# An antibody Fv against a response regulator domain

Target, a response regulatory domain-containing protein from Deltaproteobacteria bacterium RBG_13_61_14: MEKKILIVDDEDAIRELIRLTLEDEGYELYEAFDGQQALLKAQEIKPDLIILDVMMPRVVGYMVCREIKENPETQNSTILFISSRSSRTALNTMEMEGGDDYIIKPFEPSELRAKVKKLLGLD

Starting Fv: VH: EVQLQQSGAELVRPGASVKLSCTTSGFPITSFFLHWVKQRPEQGLEWIGRLTAVFNTTKYDPKFQGKATITVDTSSNTAYLHLSSLTSEDTAVYYCDGINFKSYGEYWGPGTSVTVSS VL: DIVMTQSPSSLTVTTGEKVTMTCKSSQSLYDDFLDINFLTWYQQKPGQSPKLLIYWASERYSGVPDRFTGSGSGTDFTLSISGVQAEDLAVYYCQNEGYYSHTFGAGTKLELK

The site spanned the target's helical stretches around L39, Y62–E70 and A90, and loops carrying D34, R58 and R85. Binder residues are marked heavy or light and numbered sequentially along each chain; unmarked residues belong to the target. Every structure and binding effect here was predicted by computation, not measured.

Each mutant was made from and compared with the incumbent, the best design so far.

## Mutant 1

Heavy K102F and light E97F/Y100N replaced salt-bridge partners of D34 and R58 and a hydrogen-bond partner of E70, respectively. The mutant was predicted to impair binding severely. The phenylalanines lay against Q36 and M63, while the asparagine hardly reached E70. Leaving charged target groups without these partners probably outweighed the new packing.

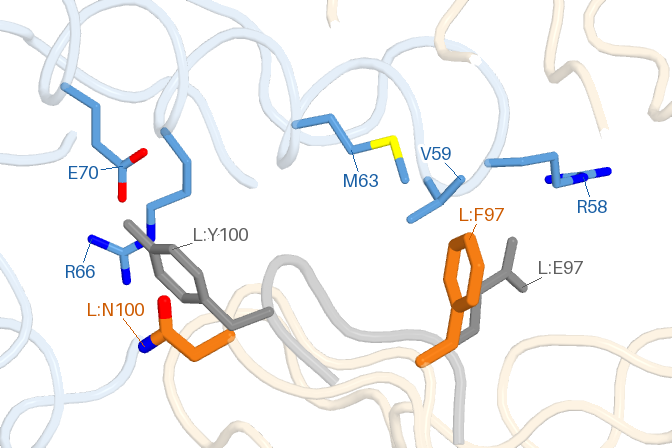
Light Y100N/E97F near R58, M63 and E70, with old side chains gray, new ones orange and target residues blue. Each close-up shows one of several predicted models, with close polar atoms joined by dashes; the text counts only contacts that most of the models share.

## Mutant 2

Heavy F33L/F101S and light F33N removed rings resting, respectively, on M63 and E67; on G35, Q36 and L39; and on V54, S83, S87 and A90. By the model, this mutant was far less likely to bind. No reliable pose emerged, so blame could not be assigned.

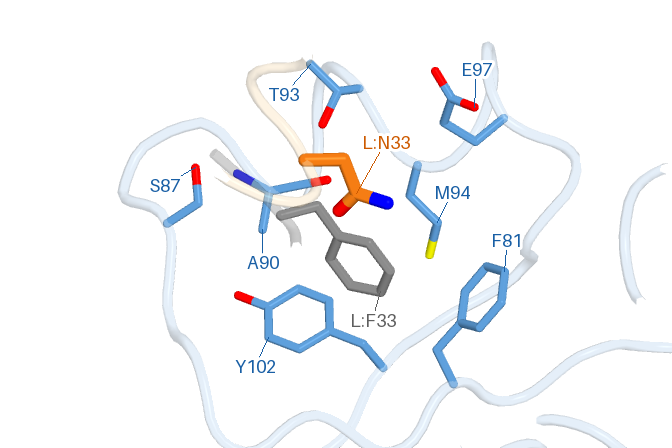
Light F33N near F81, A90, M94 and Y102.

## Mutant 3

Heavy S31L and light Y30N/Y99Q changed residues grazing Q36 and R85, plus light Y99, which covered Y62, M63, R66, E67 and E70 and hydrogen-bonded to E67. The combination was expected to hurt binding. The leucine met Q36, but the glutamine kept only Y62 and R66, suggesting that the tyrosine's breadth mattered.

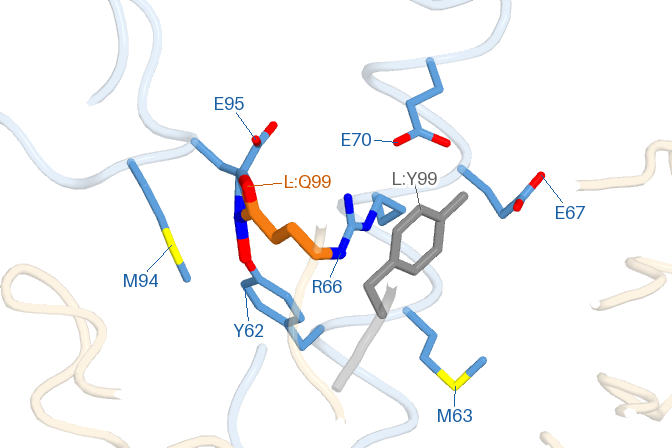
Light Y99Q near Y62, M63, R66, E67 and E70.

## Mutant 4

Heavy T52I removed a hydroxyl bonded to E67, while light F33Y/F38Y added hydroxyls to rings lying near V54 and A90, and on V59 and Y62. Predicted binding was greatly impaired. With no dependable pose, the cause remained unclear.

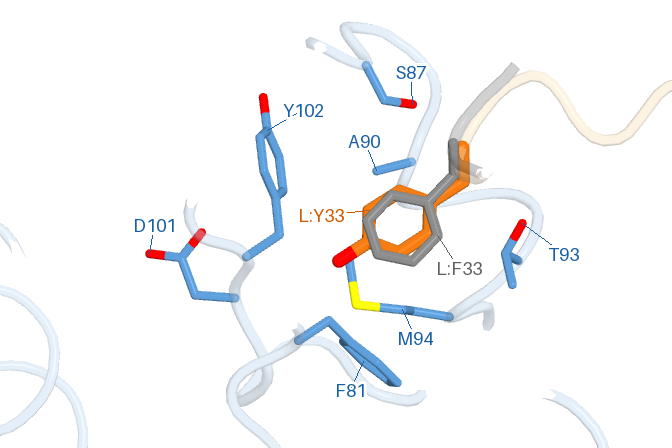
Light F33Y, laid onto the earlier design's pose, near F81, A90, M94 and Y102.

## Mutant 5

Heavy T30Y/Y104I and light Y55D altered a hydrogen-bond partner of Q36, a tyrosine bonded to D10 and lying over P57 and V60, and a framework ring against R58. The model made binding much less likely. The new tyrosine rested on Q36 and the isoleucine on P57, but the aspartate found no stable partner. Heavy E106 also lost its salt bridge to R58, so poorer support for that arginine may have contributed.

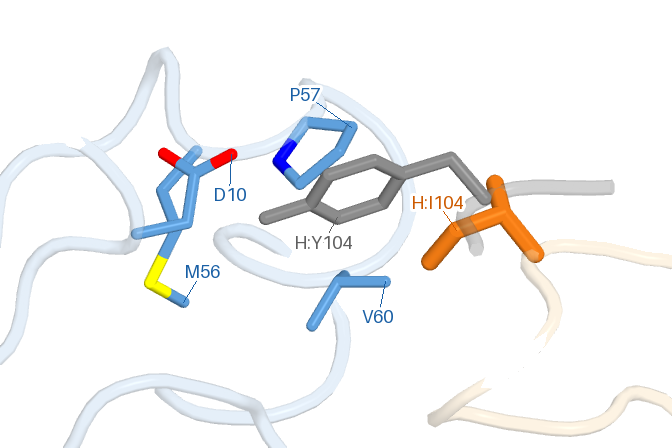
Heavy Y104I near D10, P57 and V60.

## Mutant 6

Heavy T30S/S31Q changed residues that bonded to and brushed Q36, and light L34D replaced a leucine against V54 and Y62. These mutations were predicted to impair binding. The heavy positions still engaged Q36, but the aspartate lay against M55 instead. A charge probably suited this hydrophobic patch poorly.

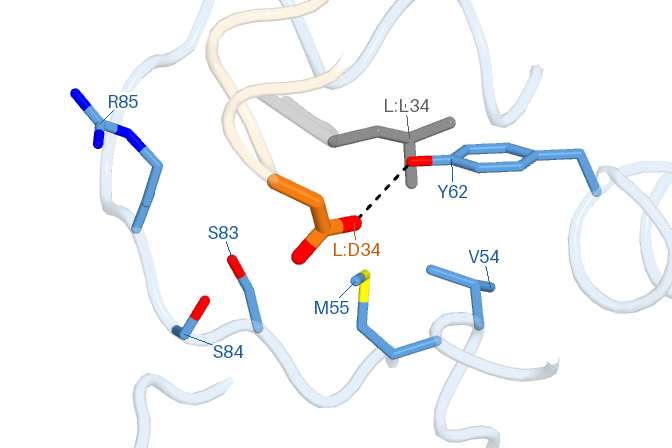
Light L34D near V54, M55 and Y62.

## Mutant 7

Heavy F101S and light F33D/Y99R removed the rings at G35–L39, near V54 and A90, and across Y62–E70. The expected effect was to hurt binding. The serine hydrogen-bonded to D34, the aspartate to Y62, and the arginine paired with target E97 while approaching like-charged R66. These polar contacts apparently could not replace the aromatic packing.

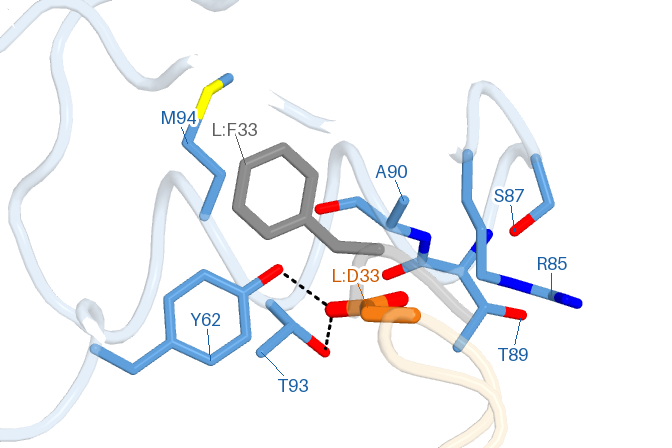
Light F33D near Y62, R85, A90 and T93.

## Mutant 8

Heavy T52N/F55L and light F38M changed the threonine bonded to E67, a ring spanning L39, Q43, E67, N71 and T74, and the ring on V59 and Y62. Binding became far less likely, by the model. Both heavy replacements merely skimmed L39 and E67, and the methionine kept only Y62. CDR-H2 had probably lost its close fit.

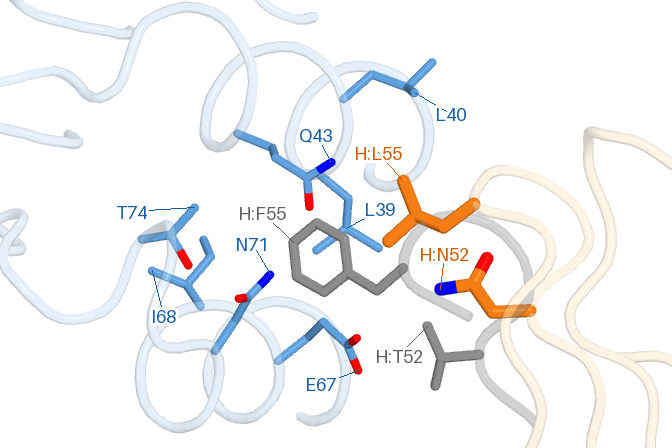
Heavy F55L/T52N near L39, Q43, E67, N71 and T74.

## Mutant 9

Heavy Y104D and light F33N/D35W replaced the tyrosine at D10, P57 and V60, the ring near V54 and A90, and the salt-bridge partner of R85. The prediction was impaired binding. The aspartate lay against P57 and R58, the asparagine bonded to Y62, and the tryptophan rested on R85 without balancing its charge. Light F38 also lost its packing, so a disturbed CDR-L1 was a plausible cause.

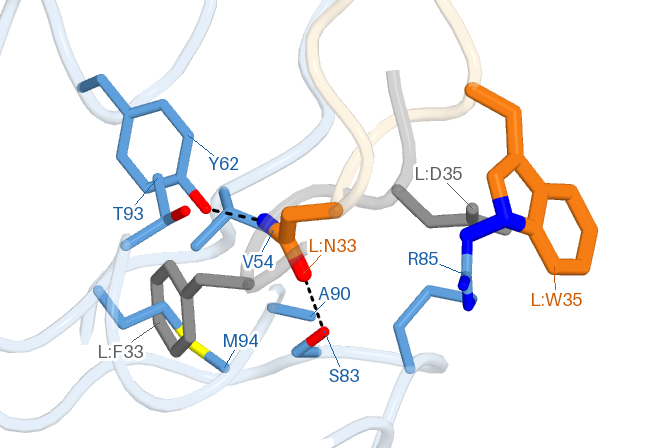
Light F33N/D35W near V54, Y62, R85 and A90.

## Mutant 10

Heavy T57I and light L34V/Y99F removed hydroxyls bonded to E67 from both chains and shortened the leucine on V54 and Y62. This set was expected to hurt binding. The valine kept those contacts, but the isoleucine met N71 and the phenylalanine retained only Y62 and R66. E67 probably needed its hydrogen-bond donors.

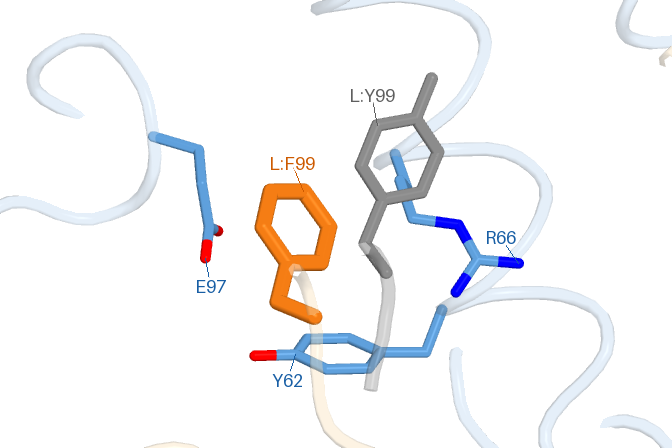
Light Y99F, with the old binder laid onto the new pose, near target Y62, R66 and E97.

## Mutant 11

Heavy F101M/Y104G and light D31H changed the ring on G35, Q36 and L39, the tyrosine at D10, P57 and V60, and an aspartate bonded to T93. The mutant was predicted to improve binding and became the incumbent, carrying all three mutations forward.

The methionine preserved the packing and added a backbone-to-backbone hydrogen bond with G35. The histidine lay against T93 and bonded to target E97, an acidic neighbor likely to prefer it to aspartate. The glycine made little contact, so the tyrosine was dispensable in this combination. Its removal may have let CDR-H3 settle, but no mutation could be credited alone.

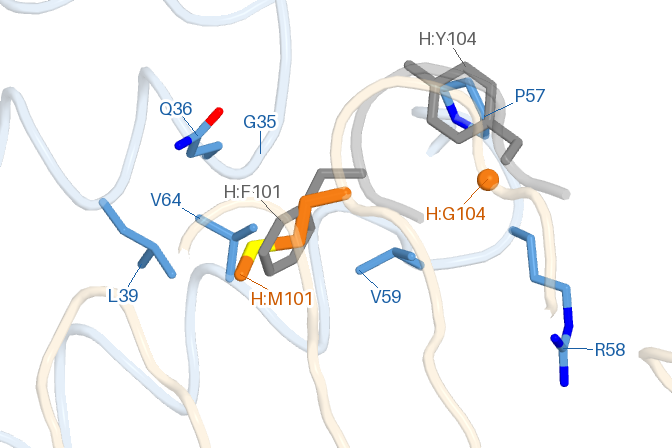
Heavy F101M/Y104G near G35, Q36, L39, P57 and R58.

## Mutant 12

Heavy T52I and light F38I/E97D changed the hydroxyl partner of E67, the ring on Y62 and a salt-bridge partner of R58. The model rated binding less likely than for the new incumbent. The aspartate preserved the salt bridge, but the heavy isoleucine could not hydrogen-bond to E67 and the light one lost steady contact. Either loss could explain the decline.

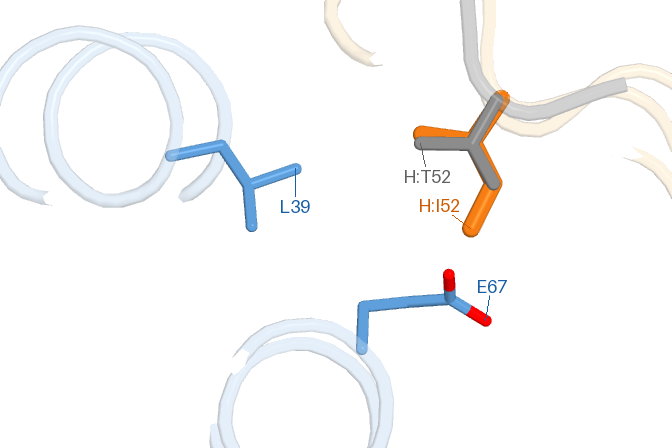
Heavy T52I near L39 and E67.

## Mutant 13

Heavy R50Y/I99Y and light Y30F replaced an arginine now touching M63 and paired with E67, an isoleucine grazing R58 and V59, and a tyrosine without stable contact. Predicted binding was essentially unchanged, and the incumbent stayed. The new tyrosines hydrogen-bonded to E67 and R58, perhaps offset by light Y99 losing packing and light Y100 losing its bond to E70.

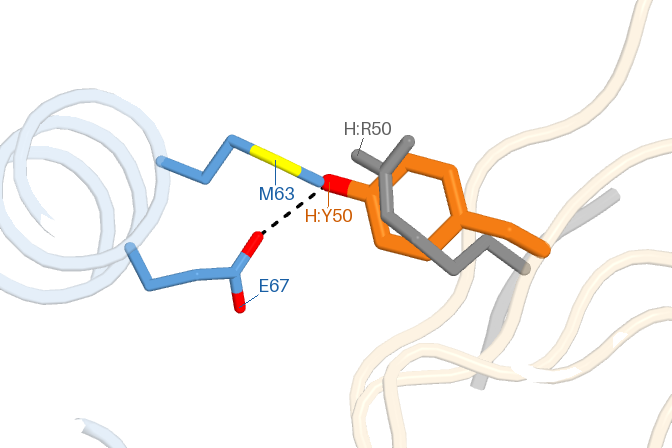
Heavy R50Y near M63 and E67.

## Mutant 14

Heavy T52M and light D32S/Y100P replaced hydrogen-bond partners of E67, of T89 and T93, and of R66 and E70. They were expected to hurt binding badly. The methionine rested on L39 and E67, the serine made only glancing contact, and the proline had no lasting partner. The lost hydrogen bonds were a likely cause, and proline may also have strained CDR-L3.

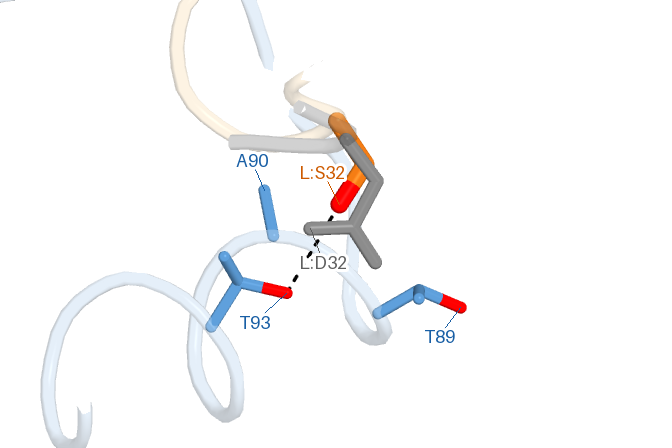
Light D32S near T89, A90 and T93.

## Mutant 15

Heavy F33Y/F55A and light Y99L changed the rings on V59, M63 and E67, between L39 and T74, and across Y62–E70. By the model, the mutant was less likely to bind. The new tyrosine kept its contacts, but the alanine scarcely reached the target and the leucine held only Y62. The smaller side chains probably covered too little surface.

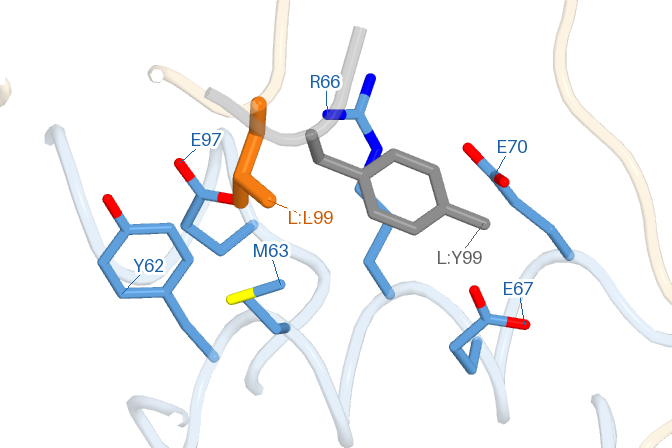
Light Y99L near Y62, M63, R66, E67 and E70.

## Mutant 16

Heavy K59Y/G104P and light F33D replaced a salt-bridge partner of E70, the glycine beside P57 and R58, and a ring now nestled among F81, A90, T93, M94 and Y102. A large impairment of binding was predicted. No trustworthy pose was found, though a charge in that largely hydrophobic pocket and a stiffened CDR-H3 were plausible causes.

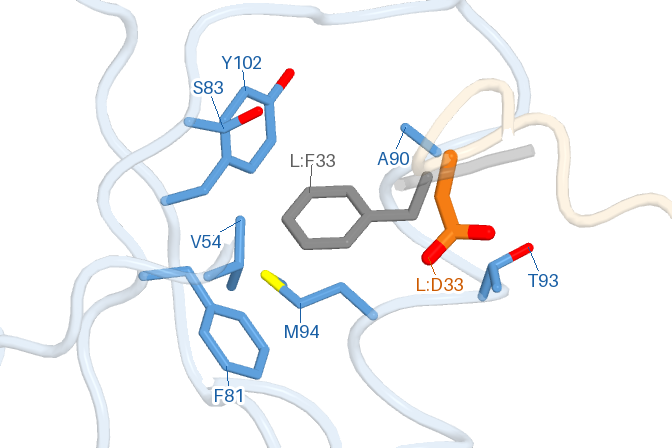
Light F33D, laid onto the earlier design's pose, near F81, A90, M94 and Y102.

## Mutant 17

Heavy T57S/I99L/K102S changed a hydroxyl partner of E67, the isoleucine grazing R58 and V59, and a lysine paired with D34 and bonded to Q36. The mutant was expected to help binding and became the incumbent. Heavy S57 kept the bond to E67, heavy L99 fitted against R58 and M63, and heavy S102 hydrogen-bonded to D34. Heavy G104 also gained a backbone bond to R58. A closer CDR-H3 fit probably made up for the lost salt bridge, although the contributions were not separated.

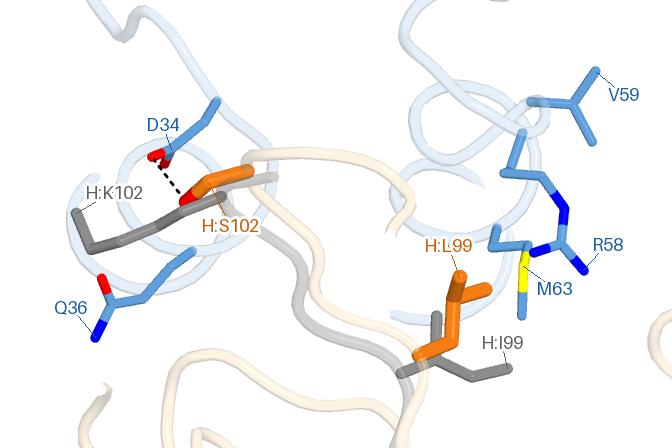
Heavy K102S/I99L near D34, Q36, R58, V59 and M63.

## The final design

Mutant 17 was the best overall, combining heavy T57S/I99L/F101M/K102S/Y104G with light D31H. It was far more likely to bind than the start, by the model, and its predicted interface was confident.

Final Fv: VH: EVQLQQSGAELVRPGASVKLSCTTSGFPITSFFLHWVKQRPEQGLEWIGRLTAVFNSTKYDPKFQGKATITVDTSSNTAYLHLSSLTSEDTAVYYCDGLNMSSGGEYWGPGTSVTVSS VL: DIVMTQSPSSLTVTTGEKVTMTCKSSQSLYHDFLDINFLTWYQQKPGQSPKLLIYWASERYSGVPDRFTGSGSGTDFTLSISGVQAEDLAVYYCQNEGYYSHTFGAGTKLELK

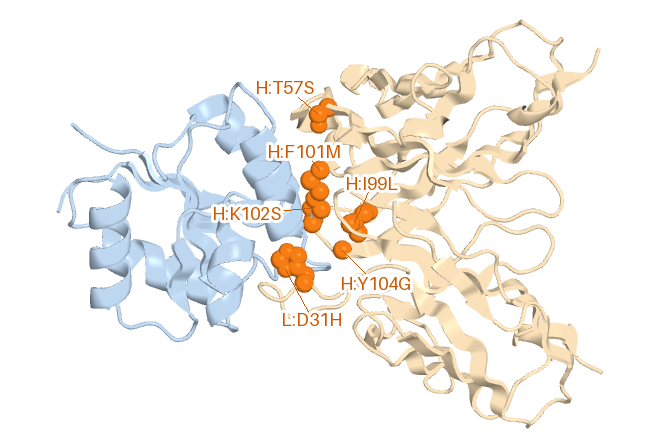
The final complex, with the target pale blue, the binder pale orange and side chains differing from the start as orange spheres.

## What this target wants

Because mutations came in groups, these preferences remain inferences. The predictions favored aromatic rings at light F33 in the pocket by F81 and M94, heavy F55 between L39 and T74, and light F38 and Y99 around Y62, with a nonpolar light L34 beside V54.

They also favored polar partners for the target's charges. Hydroxyls at heavy 52, heavy 57 and light 99 served E67, while heavy K59 and light Y100 engaged E70. Acids at heavy 106 and light 97 paired with R58, light D35 with R85, and light H31 bonded to target E97.

In CDR-H3, the preferred combination was heavy L99 and M101 for packing, a small polar heavy S102 at D34, and heavy G104 offering its backbone to R58.

The predictions argued against polar or charged replacements at light F33 and L34, trimming heavy F55, and replacing heavy T52 or light Y99. Every mutant containing one of those changes was predicted to impair binding.